A loop glycine, with no side chain to cover its backbone, lies just past a helix in this site on the crossover junction endodeoxyribonuclease RuvC from Maricaulis maris. The binder is a nanobody, numbered sequentially along its chain. All structures and binding outcomes here are computed, not measured.

Target sequence: MALSVRILGIDPGLRRMGWGVIRVEGSRLSAIAHGVVTPPTAAPLSERLMHLFNSVGDLVRQHGPDEAAIEEAFMAANAASALKLGHARAAAMLAPARAGLPVAEYAARLVKKSVVGTGAADKAQVAAMVGILLPGTKATADAADALAIAICHAHHRRATSLGSAA

Starting nanobody: QGQLVESGGGLVQPGGSLRLSCADAGDSFSSYVMAWYRQAPGKERELVARIISDGFTFYADFVKGRFTISRDNAKSTLYLQMNSLKPEDTAMYYCARYRADRSPDRYWGQGTRVTVSA

Computed backbone of the complex, before any changes:
Amino acid sequence: MALSVRILGIDPGLRRMGWGVIRVEGSRLSAIAHGVVTPPTAAPLSERLMHLFNSVGDLVRQHGPDEAAIEEAFMAANAASALKLGHARAAAMLAPARAGLPVAEYAARLVKKSVVGTGAADKAQVAAMVGILLPGTKATADAADALAIAICHAHHRRATSLGSAA
Amino acid sequence: QGQLVESGGGLVQPGGSLRLSCADAGDSFSSYVMAWYRQAPGKERELVARIISDGFTFYADFVKGRFTISRDNAKSTLYLQMNSLKPEDTAMYYCARYRADRSPDRYWGQGTRVTVSA
Repeated sequence: MALSVRILGIDPGLRRMGWGVIRVEGSRLSAIAHGVVTPPTAAPLSERLMHLFNSVGDLVRQHGPDEAAIEEAFMAANAASALKLGHARAAAMLAPARAGLPVAEYAARLVKKSVVGTGAADKAQVAAMVGILLPGTKATADAADALAIAICHAHHRRATSLGSAA
Repeated sequence: QGQLVESGGGLVQPGGSLRLSCADAGDSFSSYVMAWYRQAPGKERELVARIISDGFTFYADFVKGRFTISRDNAKSTLYLQMNSLKPEDTAMYYCARYRADRSPDRYWGQGTRVTVSA
């Protein structure tokens, strides 16, 4: 019988990608690890994407997550930023998928609502609530956003506990 | 959905080898991600290795190089070849299956015990 599930949350970005791993044990949540990946800004796009892909692969090997969650793409301020975000998302998503993890996607508004109670929450509110929900966690804003994505997944994944063990 | 049945565990000396098997009594074996997990006394269950439907393998850092995961889709059987066993490998070993494109829940076998001691 599985006693806990580890969830890798990913807040994609080409400049900075937040990540967080949480443990879910019944209704209890705890942080395992968190951080930020920063691909070299002087490197060509392809090398930066490979850096993201390899970094997420390393995290999967190091922390052994069972499931991954990533924030859905949204409209950026301009087309160039939207494309860069799309590229970073793809690189970050492929790594856990290659490792055989289920990868779930969540809208930013749903993540905020799930963690803070409102879809209009700002970064400070998200970080504060992550600290409450994951006691002892001292995460940067980007890492807190990724932990929030993992928490959102923990809240929305549970449909399977009712039927799949028959 | 059929039951998963592990076998091949036992007592072995450090440096020894064991081969674990997991028979899947159901159909659709070839469409699943298959995995081995282990749980030592007092510790959480942890991933050992995965093999996805196309045969690609993924190993946790601690077992890479010593263990080999494989599958035989014709026999609906998953394997774990464990070499160079250490006392730290002592655990209950569980077979698991799931589909990466739907519900994330693992379906678990009952486990087979591996004990590595002099």

Each mutant is built on the incumbent, the best design so far, and its mutations carry forward only if it takes over.

## R106L+Y107T

In CDR3, R106 rests against target D66 and hydrogen-bonds to its backbone, while Y107 has no steady contact. The binder bearing both mutations is predicted to underperform the incumbent by a wide margin. No reliable pose emerges. Losing the arginine's hydrogen bond is a plausible cause, though Y107T may contribute.

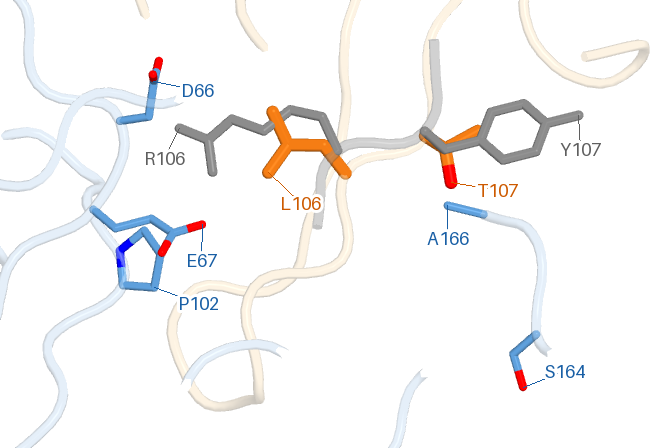
R106L+Y107T near target D66, E67 and P102, with old side chains gray, new ones orange and target residues blue. In every panel, a dashed line is a polar contact in that particular model; the description keeps to bonds found in a majority of the models.

## A100F+D105S

Binder A100 grazes target G100, L101 and P102; its CDR3 neighbor D105 forms a salt bridge with target R157 but sits near the like-charged E67. Predicted engagement wanes. The phenylalanine packs against target A97, G100 and L101, while the serine finds no partner, so the lost bridge may outweigh the added packing.

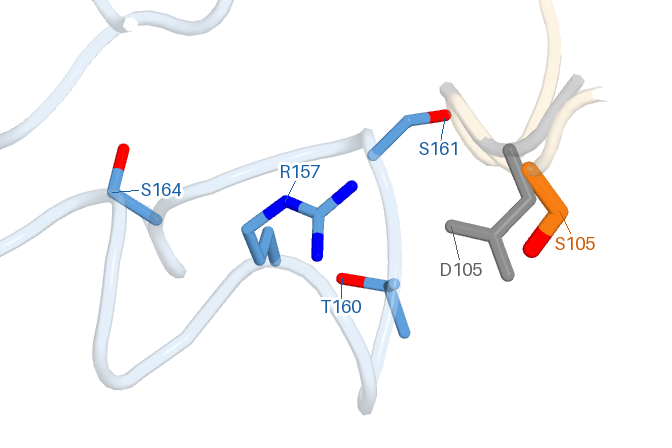
D105S beside target R157, T160 and S161.

## I52L+Y59E

In CDR2, I52 brushes target R98 and G100, and Y59 brushes target R61. With these mutations, the modelled interaction is stronger, and this mutant becomes the incumbent. Leucine settles against target G100, while the glutamate stays peripheral. Binder D61 gains a backbone hydrogen bond with target R61, and binder D105 no longer crowds target E67. Leucine may fit the glycine better, but neither mutation is tested alone.

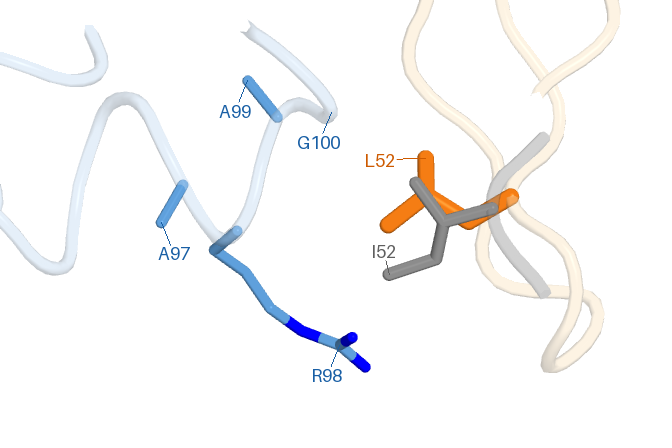
I52L beside target R98, A99 and G100.

## F56D+D105T

F56 in CDR2 lies against target R98, and binder D105 pairs with target R157. This binder is predicted to underperform the incumbent. Aspartate hardly reaches R98, threonine makes no steady contact, and the incumbent's salt bridge from binder D54 to R98 disappears. An extra negative charge apparently does not make up for these losses.

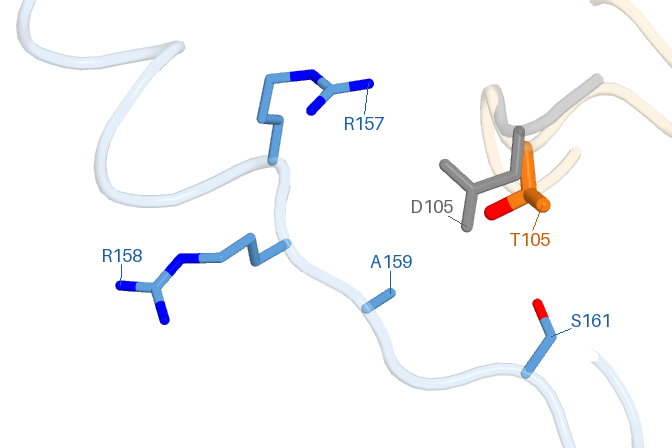
D105T beside target R157, R158 and A159.

## L52F+Y98W

Binder L52 sits on target G100, while Y98 in CDR3 hydrogen-bonds to that glycine's backbone and leans on target P102. Computed engagement falls sharply, leaving no trustworthy pose. Two larger side chains may overcrowd this loop, and tryptophan also lacks tyrosine's hydroxyl.

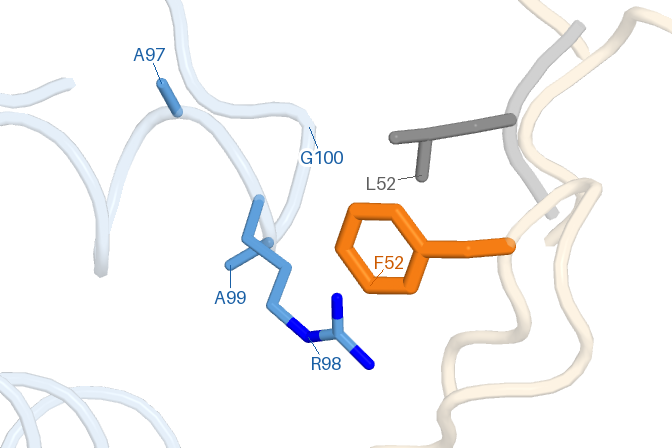
L52F beside target R98, A99 and G100.

## Y98V

Binder Y98, which contacts target G100 and P102, now changes alone. The predicted interaction is weaker than the incumbent's. Valine makes no lasting contact, and binder R50 loses its hydrogen bond to target A99, although binder R106 gains a salt bridge with target D66. Valine is probably too short, and its side chain cannot hydrogen-bond.

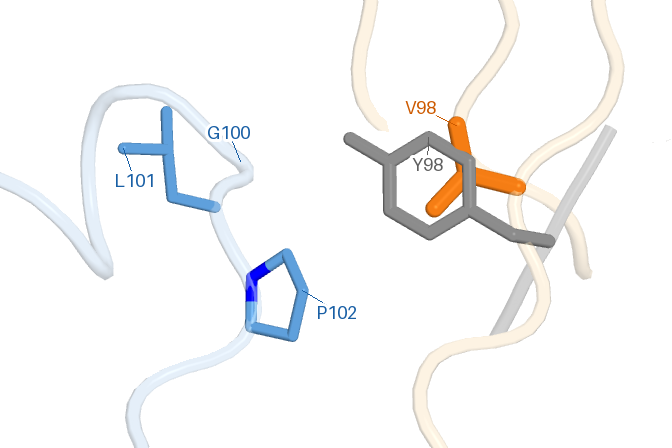
Y98V beside target G100, L101 and P102.

## R50S

R50 in CDR2 hydrogen-bonds to the backbone of target P65 and A99 and lies across G100 and L101. The serine mutant is predicted to fall far short of the incumbent and cannot be placed with confidence. Arginine's long, donor-rich side chain likely spans backbone carbonyls that serine cannot reach.

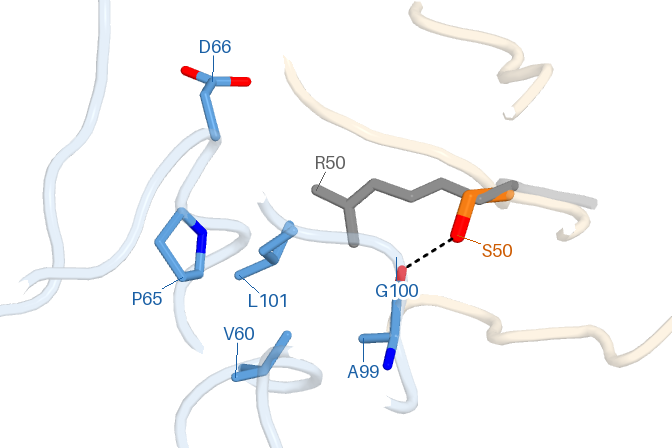
R50S among target P65, A99, G100 and L101.

## F56I

This mutation removes the binder's ring lying against target R98. Modelled engagement weakens. Isoleucine still packs there, and the backbone of binder T57 gains a hydrogen bond to R98, but binder D54 loses its salt bridge. A flat ring may hold the arginine in position for that pairing.

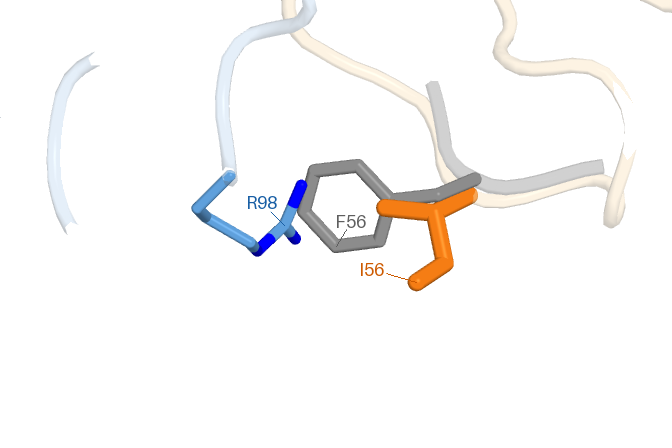
F56I beside target R98.

## F56A+D105Q

Binder F56 and D105 contact target R98 and R157, respectively. Carrying both mutations, the binder is expected to bind more weakly than the incumbent. Alanine loses touch with the target, the bridge from binder D54 goes again, and glutamine hydrogen-bonds to target R158. That new bond seems insufficient compensation.

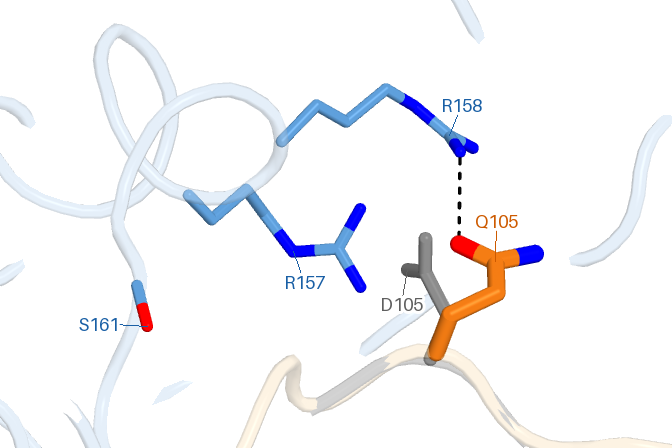
D105Q beside target R157, R158 and S161.

## F56Y

Here the binder's ring against target R98 acquires a hydroxyl. The mutant is predicted to perform like the incumbent, which stays. Tyrosine keeps the packing, and binder D54 keeps its salt bridge, supporting the idea that an aromatic face matters here.

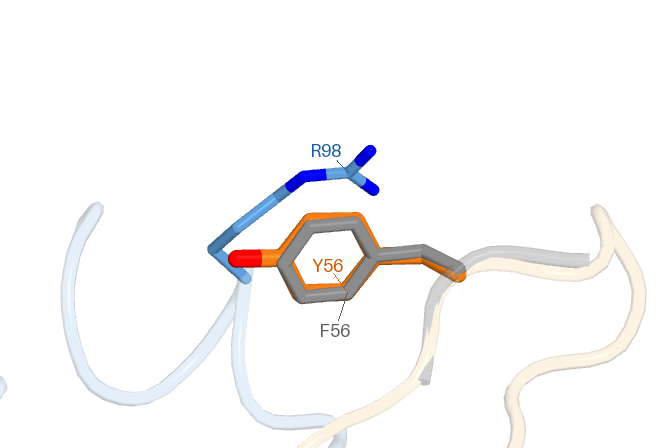
F56Y beside target R98.

## F58W+R106K

F58 in CDR2 touches target V60, R61 and A99, and binder R106 bonds to the backbone of target D66. Predicted engagement drops steeply. Tryptophan keeps those contacts and adds target G57, but lysine only skims D66. The lost hydrogen bond, excess bulk or both could be responsible.

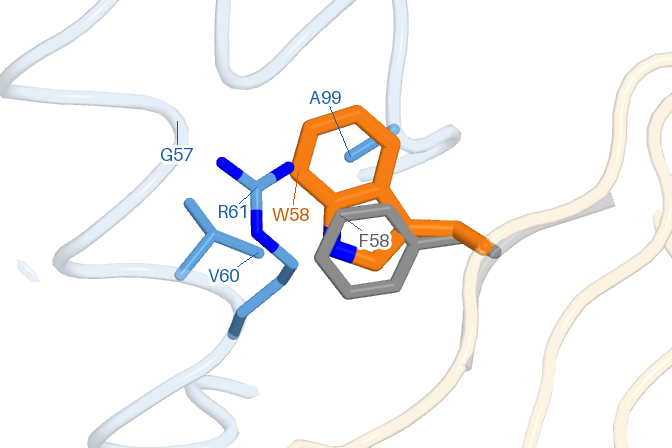
F58W among target G57, V60, R61 and A99.

## A100V+P104Y

In CDR3, A100 grazes the target's G100 loop, and P104 rests on target E67 and P102. The computed interaction is stronger, making this the incumbent. Valine packs against target P102, which binder Y98 relinquishes. The new tyrosine retains proline's contacts and reaches target H153 and R157. Broader packing probably helps, though the credit cannot be divided.

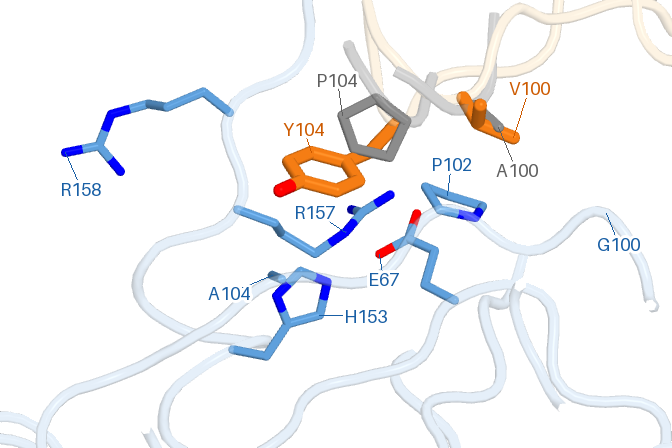
A100V+P104Y near target E67, P102, H153 and R157.

## R50Q+D105M

Binder R50 bonds to the backbone of target P65 and A99, while binder D105 now rests against target A159. This mutant is predicted to underperform the incumbent severely, with no dependable pose. Given R50S, losing the arginine is the likelier cause: glutamine can donate hydrogen bonds but is shorter and uncharged.

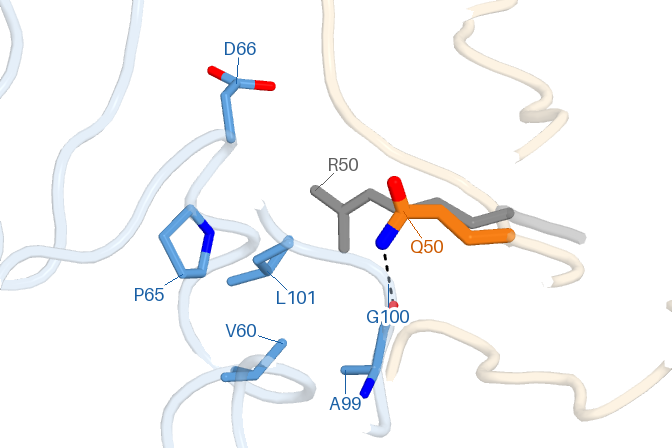
R50Q among target P65, A99, G100 and L101.

## F56M+D105M

Binder F56 leans on target R98, and binder D105 on target A159. Modelled engagement declines greatly. The first methionine still packs against R98, while the second just brushes target T160. Despite new polar contacts from binder T57 and D61, the D54 salt bridge is lost. This fits a preference for a ring, although D105M may share the blame.

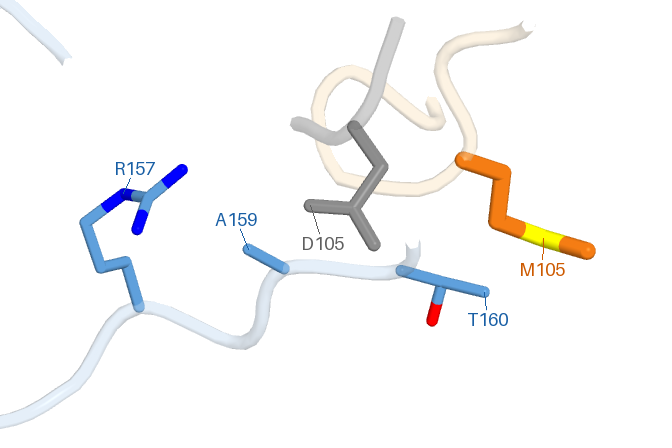
D105M beside target R157, A159 and T160.

## L52T+D54E

Binder L52 covers target G100, and binder D54 pairs with target R98. With both replaced, the predicted interaction is weaker than the incumbent's. Threonine makes only glancing contact and glutamate nothing steady, while binder R50 loses its bond to target A99. Keeping the charge is apparently not enough to keep the bridge.

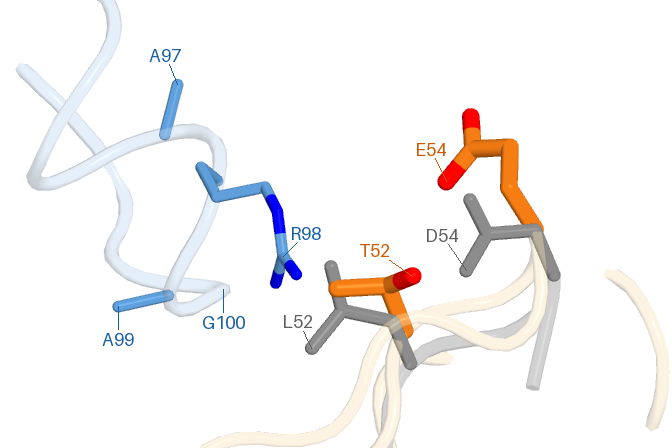
L52T+D54E beside target R98, A99 and G100.

## F58I

Binder F58 lies against target V60, R61 and A99. The isoleucine mutant is predicted to outperform the incumbent and replaces it. Isoleucine packs only against A99, and binder R50 loses its hydrogen bond to that residue. The contacts do not explain the gain.

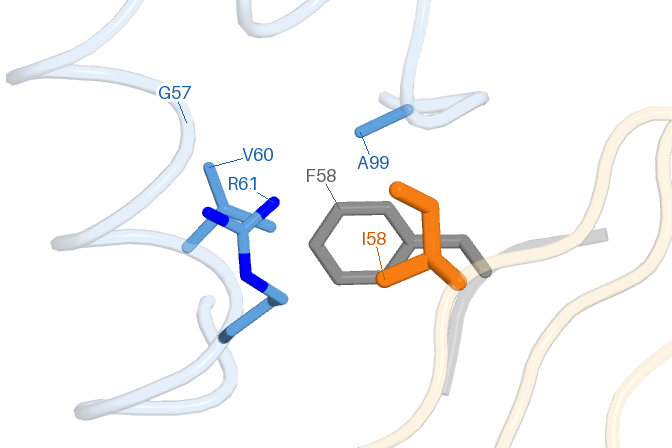
F58I among target G57, V60, R61 and A99.

## What the predictions favor

The best design carries I52L+F58I+Y59E+A100V+P104Y. It is predicted to bind far better than the starting nanobody, with a confidently modelled interface.

Final sequence: QGQLVESGGGLVQPGGSLRLSCADAGDSFSSYVMAWYRQAPGKERELVARILSDGFTIEADFVKGRFTISRDNAKSTLYLQMNSLKPEDTAMYYCARYRVDRSYDRYWGQGTRVTVSA

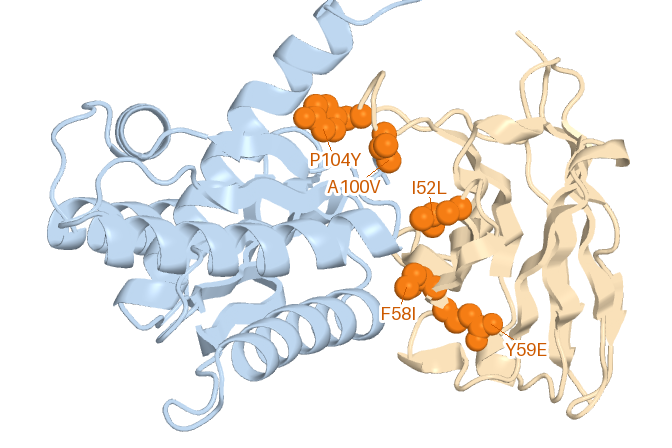
The final complex, with the target pale blue, the binder pale orange and side chains that differ from the start as orange spheres.

The predictions favor a binder that hydrogen-bonds to this target's exposed backbone: R50 to target P65, Y98 to target G100 and R106 to target D66. Single mutations support keeping R50 and Y98, whereas the case for R106 rests on double mutants. Target R98 is best met by phenylalanine or tyrosine at binder position 56, with aspartate at 54.

Around those contacts, the models favor moderate aliphatic side chains at binder positions 52, 58 and 100, and tyrosine at 104 reaching target H153 and R157. Of these gains, only F58I is isolated. In the framework, Y37 bonds to target D66 and E44 pairs with target R6 and R23, though neither is tested.

The changes to avoid in the binder, on these predictions, are shortening R50 or Y98, removing the ring at 56, and enlarging 52 and 98 together. Conservative-looking swaps also deserve caution, since D54E and R106K each lose a modelled polar contact in their double mutants despite keeping the charge.